# Designing a nanobody against a cytochrome c family protein

The target, a cytochrome c family protein from Pseudomonadota: MKRLVFIAGGGAALIGAALYAYTTVSAETDRVVLKDTDPVIVALGASVYEANCASCHGANLEGQANWRSPDEDGRLPAPPHDETGHTWHHDGDTLFRLTKYGTGALIGDPDYASNMPIYEGVLSDEEIIAVLSYIKSTWPDDVRARHDEMENRQ

The starting nanobody, numbered sequentially: QVQLQESGGGLVQPGGSLRLSCAASGRGFSLFAMGWFRQAPGKGREFVASISGSGDFTDYTDSVKGRFTISRDNAKNTMYLQMNNLKPEDTATYYCARSRLDLLSPDEELYDHWGQGTQVTVSS

The two are predicted to dock like this:
Amino acid sequence: MKRLVFIAGGGAALIGAALYAYTTVSAETDRVVLKDTDPVIVALGASVYEANCASCHGANLEGQANWRSPDEDGRLPAPPHDETGHTWHHDGDTLFRLTKYGTGALIGDPDYASNMPIYEGVLSDEEIIAVLSYIKSTWPDDVRARHDEMENRQ
Amino acid sequence: QVQLQESGGGLVQPGGSLRLSCAASGRGFSLFAMGWFRQAPGKGREFVASISGSGDFTDYTDSVKGRFTISRDNAKNTMYLQMNNLKPEDTATYYCARSRLDLLSPDEELYDHWGQGTQVTVSS
Repeated sequence: MKRLVFIAGGGAALIGAALYAYTTVSAETDRVVLKDTDPVIVALGASVYEANCASCHGANLEGQANWRSPDEDGRLPAPPHDETGHTWHHDGDTLFRLTKYGTGALIGDPDYASNMPIYEGVLSDEEIIAVLSYIKSTWPDDVRARHDEMENRQ
Repeated sequence: QVQLQESGGGLVQPGGSLRLSCAASGRGFSLFAMGWFRQAPGKGREFVASISGSGDFTDYTDSVKGRFTISRDNAKNTMYLQMNNLKPEDTATYYCARSRLDLLSPDEELYDHWGQGTQVTVSS
């Protein structure tokens, strides 16, 4: 009369573990994280960049001349997306929100003047993440490592 | 429009310490680099330190490296300058400034919003 009954608890534990895994996965995807080491995502990003970004930011991510100086209307030219610009100073979630909603929305200034389109409703969230992942993938190793360090503190 | 207000200046003996604060109004504080500049009487305004929007990247003029530390608390919309081992040549009015860009720069022309300044006097 020494039969260990191992019943009913296994099913509840499996359901609990599945719910826990689901919630942890969902929490991890709430904040945008760039996927600059995923070759499939980077390839999509390169295509999105060529179609939507390169005309202003340059095919080689070099930006426009005099990009630090406002034009006559007070708007800034397109900055570089390479290591000479300031893109890598923002974390991936901030870059995503800036691309999707624009600076004006993020600072609460509906009159903020910008030459960059707002991509909400134009590019999917996946496409925005992909293009930013592509941009990051082009940075020198030391710049990517510094950006990774910033991301890991989030 | 963003408004910047410095505080924490004062009179201190050589070798002493001060901590300056710069409170910013409005939204989007973390989107912009910030800087500290200083101006001694009869001199031009000079760069002291800058910090990126996230706070992860900093730059300093050579004369303050190792003595001054720039930092920010984005939850409080506040930037700081911890000044240690103060010297008479650090005597100046100190200004906080917000850059047009999230770019570390010593060039004051990249900063479009400025505080009123706070006086730091280092004297025996």

All structures and binding effects here are computed, not measured.

## Design 1: D56F + L103Y

Problem: Binder D56, in CDR2, touches target M150 and forms a salt bridge with R153. Binder L103, in CDR3, contacts target W67, R68 and H86. What does D56F + L103Y do?

Solution: The pair is expected to enhance affinity and becomes the running best. F56 trades the salt bridge for packing along helical target residues E149, M150 and R153, while binder S54 also reaches M150. Y103 keeps leucine's partners and adds a hydrogen bond to target R68. Either ring could explain the gain.

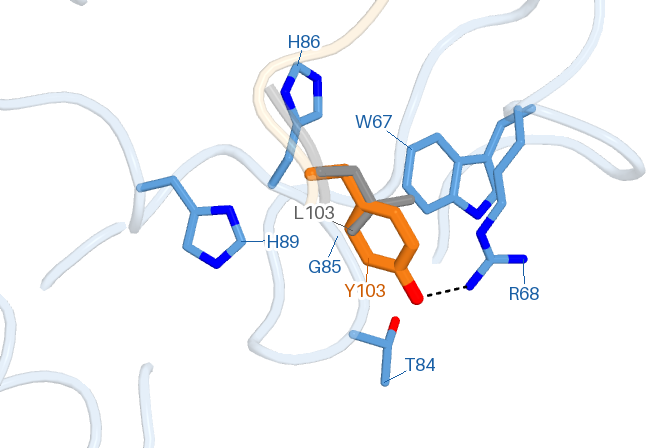
L103Y beside target W67, R68 and H86, with the old side chain gray, the new one orange and target residues blue. These views use one predicted model apiece and draw its polar contacts as dashes; the discussion ignores those that don't recur across predictions.

## Design 2: Y103L

Problem: Binder Y103 lies against target W67, R68 and H86 and hydrogen-bonds to R68. Does reverting it with Y103L matter?

Solution: The reversion is predicted to be harmless, and the running best keeps Y103. Leucine meets the same three residues without the hydrogen bond. The earlier gain therefore seems to come mainly from D56F.

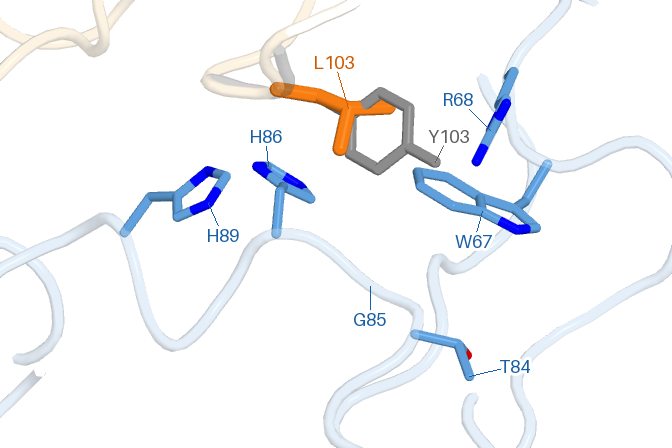
Y103L near target W67, R68 and H86.

## Design 3: S52T + D102N + Y103L

Problem: Binder S52, in CDR2, has no lasting target contact. Binder D102, in CDR3, hydrogen-bonds to target H89 and H90, and Y103 meets target W67, R68 and H86. How does S52T + D102N + Y103L fare?

Solution: It is predicted to be harmful, and the nanobody sits differently. T52 still has no steady partner, N102 only grazes target H90, and L103 moves to target H90 and L98. Since Y103L alone is tolerated, the other edits or the combination probably cause the shift.

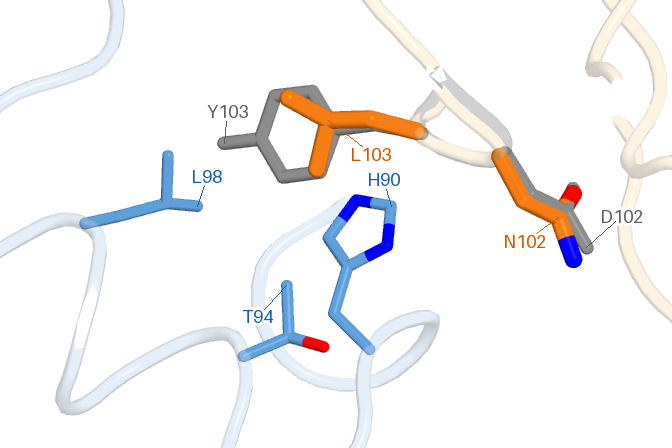
Y103L and D102N near target H90, T94 and L98, with the old binder overlaid on this design's pose.

## Design 4: F57M + L101I + D102T

Problem: Binder F57, in CDR2, contacts target W88, H89 and R146. In CDR3, L101 touches target W67, R68 and L76, and D102 bonds to target H89 and H90. What follows from F57M + L101I + D102T?

Solution: Affinity is expected to be greatly reduced, and no reliable binding arrangement emerges. Three contact points change together, so none can be blamed individually.

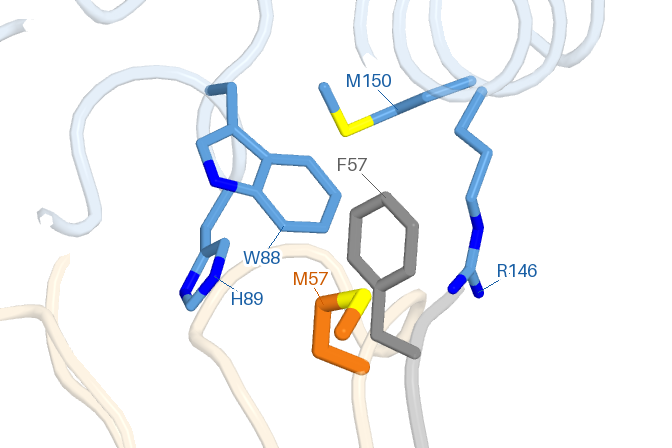
F57M with target W88, H89, R146 and M150.

## Design 5: S54A + R100N

Problem: Binder S54, in CDR2, touches target M150 and bonds through its backbone to R153. Binder R100, in CDR3, rests against target P70. What is the effect of S54A + R100N?

Solution: These edits are predicted to be harmful. A54 only brushes target H89 and M150, and N100 leaves target P70 for a faint contact with L76. Both side chains shrink, plausibly loosening the fit.

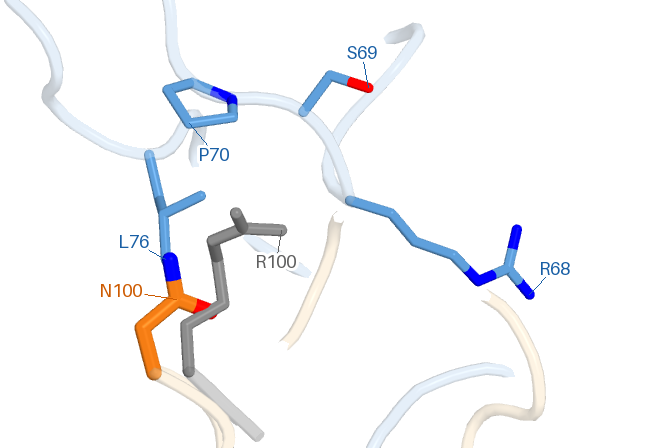
R100N near target R68, P70 and L76.

## Design 6: R100F + D102N

Problem: Binder R100 leans on target P70, while D102 hydrogen-bonds to target H89 and H90. How does R100F + D102N compare with the running best?

Solution: The pair is expected to reduce affinity. F100 covers target P70 and L76, and N102 bonds to target H86, H89 and H90, although binder S54 loses target M150. The richer local contacts do not explain the decline.

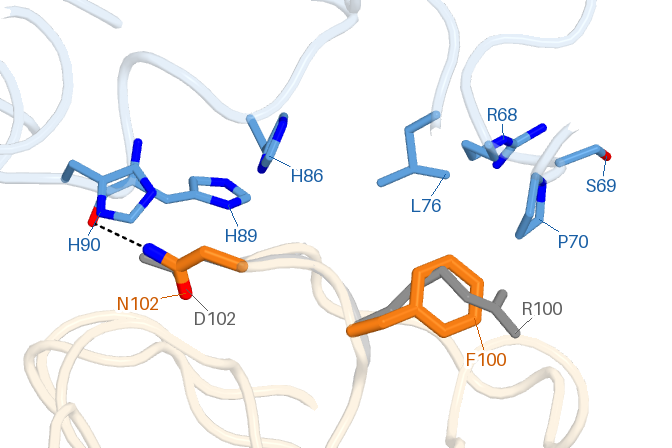
R100F and D102N among target P70, L76, H86, H89 and H90.

## Design 7: F56E

Problem: Binder F56 lies along target E149, M150 and R153. What happens with F56E?

Solution: Glutamate is predicted to be harmful here. It forms a salt bridge with target R153 but gives up the ring's packing. Binder S54 also loses target M150, and binder L101 loses target R68. As with the original aspartate, charge pairing seems worth less than covering this helix.

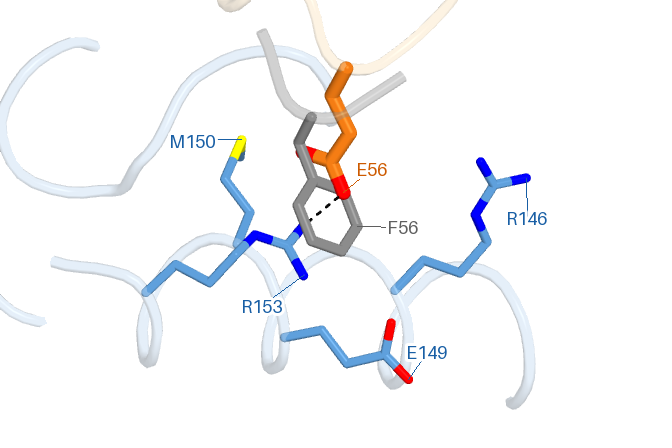
F56E facing target E149, M150 and R153.

## Design 8: F56I

Problem: Binder F56 sets an aromatic ring against target E149, M150 and R153. What does the aliphatic edit F56I do?

Solution: A large reduction in affinity is expected. I56 reaches only target M150, and three other contacts disappear: binder S54 with target M150, L101 with target R68, and D102's hydrogen bond to target H90. Hydrophobicity alone appears insufficient, perhaps because a short, branched side chain cannot span the patch.

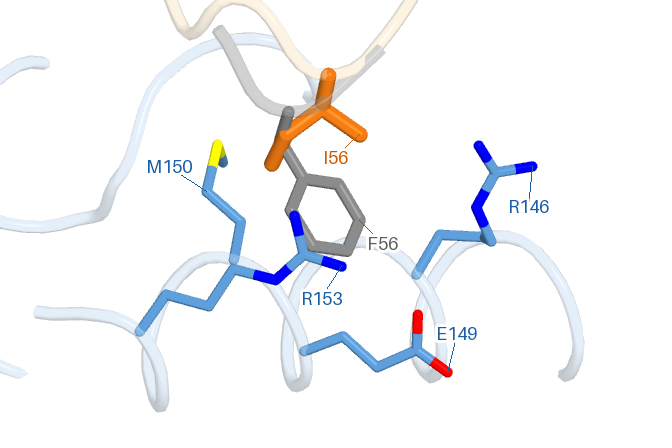
I56 replacing F56 near target E149, M150 and R153.

## Design 9: F56M

Problem: The rigid ring of binder F56 contacts target E149, M150 and R153. How does a flexible side chain, F56M, perform?

Solution: The edit is predicted to be harmful, though less so than isoleucine. M56 retains only target M150. A broad, flat ring probably suits this patch because it also covers the carbon stretches of target E149 and R153.

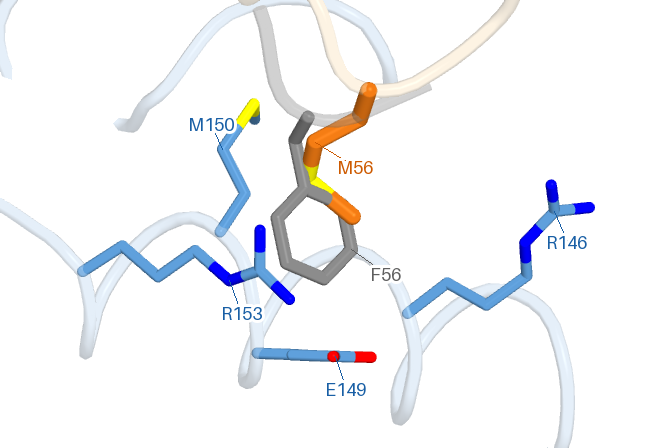
F56M alongside target E149, M150 and R153.

## Design 10: R100K

Problem: Binder R100 contacts P70 in a target loop. What comes of R100K, which keeps the positive charge?

Solution: Lysine is expected to reduce affinity. It scarcely reaches target P70, and binder L101 loses target R68. Arginine's length and flat tip may matter more than charge alone.

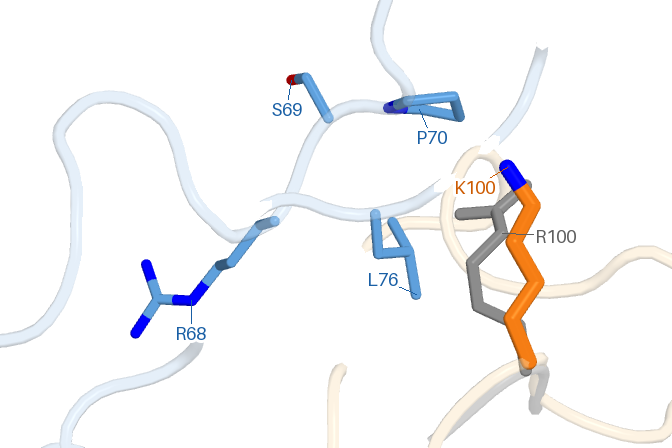
R100K near target R68, P70 and L76.

## Design 11: D102N + Y103L + D112Q

Problem: Binder D102 bonds to target H89 and H90, Y103 meets target W67, R68 and H86, and D112, also in CDR3, has no steady partner. What does D102N + Y103L + D112Q change?

Solution: The combination is predicted to be harmless, leaving the running best in place. N102 bonds to target H86, H89 and H90, L103 keeps target R68 and H86, and Q112 remains unengaged. Asparagine thus seems tolerated, which casts suspicion on S52T in design 3 and R100F in design 6.

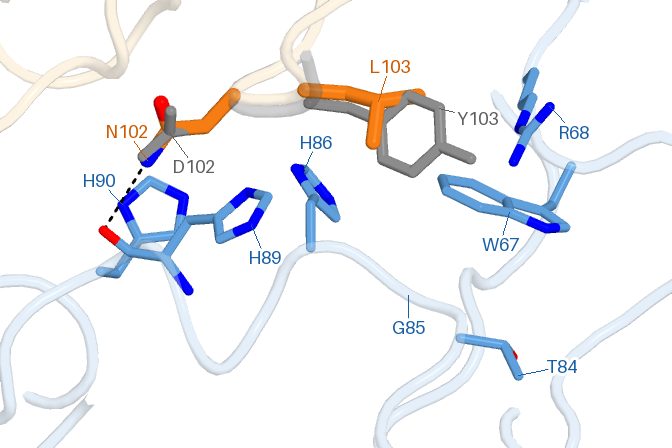
D102N and Y103L with target W67, R68, H86, H89 and H90.

## Design 12: G28S + S54V + D102Y

Problem: Binder G28, in CDR1, grazes target L106 and I107. Binder S54 meets target M150 and R153, and D102 bonds to target H89 and H90. How does G28S + S54V + D102Y fare?

Solution: The trio is predicted to be very harmful, with no dependable placement on the target. Tyrosine may crowd the target histidines, but the other edits could also be responsible.

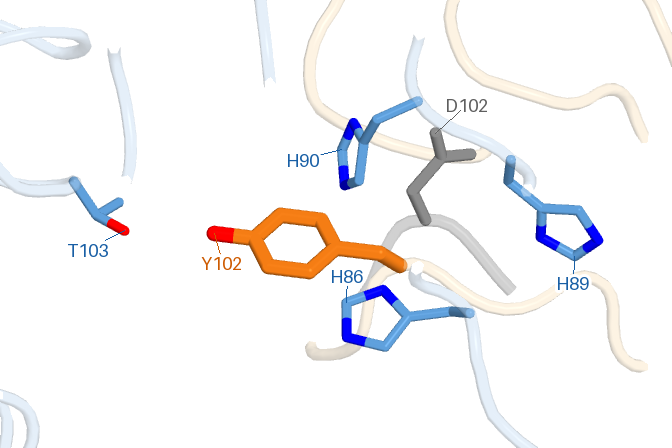
D102Y near target H86, H89 and H90, overlaid on the running best's pose.

## Design 13: L31T + F56E + D102F

Problem: Binder L31, in CDR1, contacts target L98 and L106. Binder F56 covers target E149, M150 and R153, and D102 bonds to target H89 and H90. What results from L31T + F56E + D102F?

Solution: The edits are expected to reduce affinity sharply, and the modelled pose is uncertain. F56E is already unfavorable alone. Shrinking a hydrophobic contact at 31 and removing the polar side chain at 102 may deepen the loss.

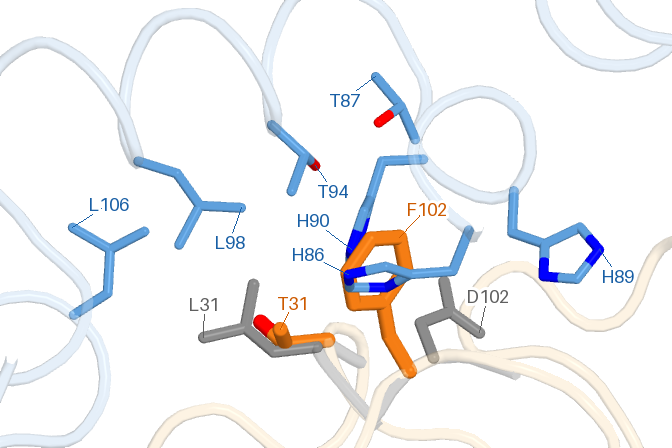
D102F and L31T near target H89, H90, L98 and L106, overlaid on the running best's pose.

## Design 14: F56M + L101F

Problem: Binder F56 spans target E149, M150 and R153, while L101 sits against target W67, R68 and L76. What is the effect of F56M + L101F?

Solution: The prediction is that this pair is strongly harmful. M56 touches target E149 and M150, and F101 keeps target R68 and L76 but loses W67. The drop exceeds that of F56M alone, suggesting that a ring fits position 101 poorly.

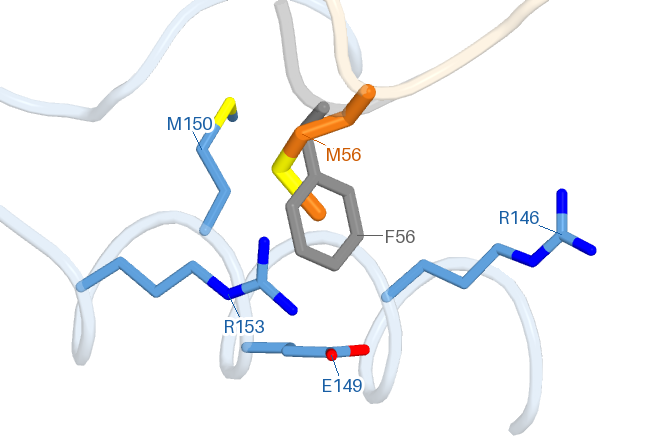
F56M next to target E149, M150 and R153.

## Design 15: S54T + D102N + L110D

Problem: Binder S54 meets target M150 and R153, D102 bonds to target H89 and H90, and L110, in CDR3, touches target R68. What does S54T + D102N + L110D do?

Solution: This set is predicted to be helpful and becomes the running best. T54 only brushes target D91 and M150, but binder F57 now reaches M150. N102 bonds to both target histidines, including the backbone of H89. D110 stays against target R68 and adds a salt bridge. That charge pairing is a plausible cause, though no design isolates it.

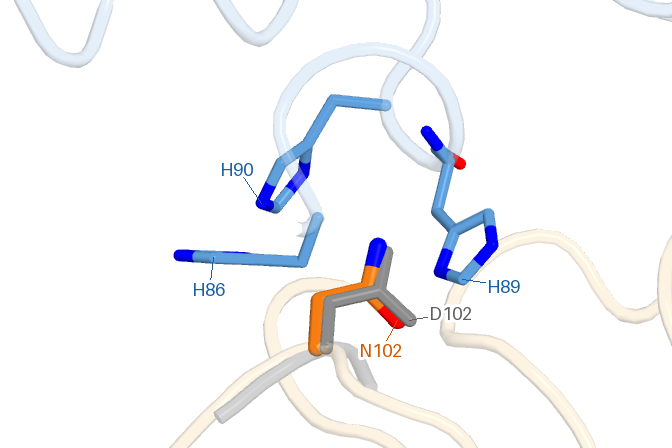
D102N beside target H86, H89 and H90.

## Design 16: S99G

Problem: Binder S99, in CDR3, makes no lasting target contact. What happens with S99G?

Solution: Glycine is expected to enhance affinity and is carried forward. G99 has no steady partner either, but binder N102 now nestles against target H89, and Y103 reaches target G85. Added backbone freedom may let the loop settle more closely.

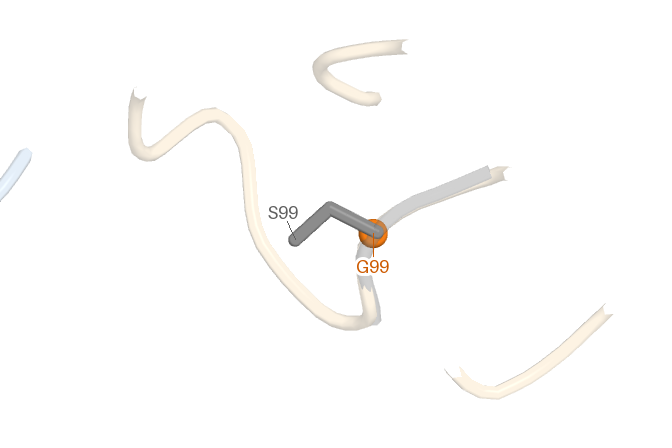
S99G, with no target residue close enough to draw.

## The overall best: S54T + D56F + S99G + D102N + L103Y + L110D

Design 16 is expected to enhance affinity greatly over the start, and its interface is modelled with confidence.

Its sequence: QVQLQESGGGLVQPGGSLRLSCAASGRGFSLFAMGWFRQAPGKGREFVASISGTGFFTDYTDSVKGRFTISRDNAKNTMYLQMNNLKPEDTATYYCARGRLNYLSPDEEDYDHWGQGTQVTVSS

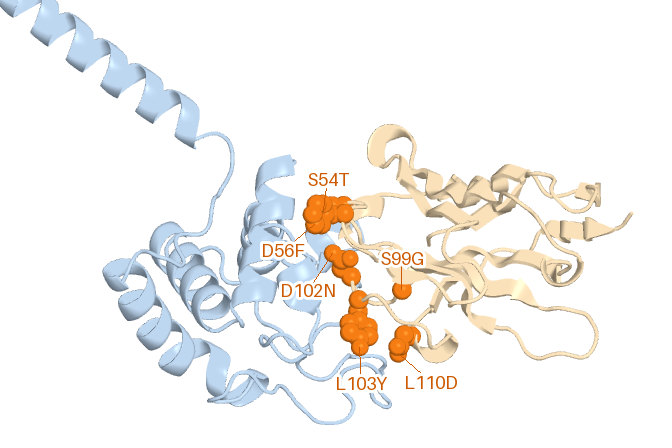
The final complex, with the target pale blue, the binder pale orange and side chains that differ from the start as orange spheres.

## What this target wants from a binder

In CDR2, the predictions favor phenylalanine at 56, covering target E149, M150 and R153. Binder F57 adds a second ring against target W88, H89, R146 and M150, though it is never varied alone.

In CDR3, they favor glycine at 99, arginine at 100 against target P70 and L76, and leucine at 101 against target W67, L76 and H86. Position 102 suits aspartate or asparagine, hydrogen-bonding to target H89 and H90, while 103 accepts tyrosine or leucine. Binder L104 also touches target H89, and the acidic D107 and D110 form salt bridges with target R68.

In CDR1, binder L31 and F32 supply hydrophobic contacts with target L98, L106 and I107, and R27 bonds to the backbone of target A105. None is tested individually.

The predictions argue against acidic or aliphatic residues at binder position 56 and lysine at 100. Less certainly, because the edits come in combination, they disfavor threonine at 52, asparagine or phenylalanine at 100, phenylalanine at 101, and threonine or aromatic rings at 102.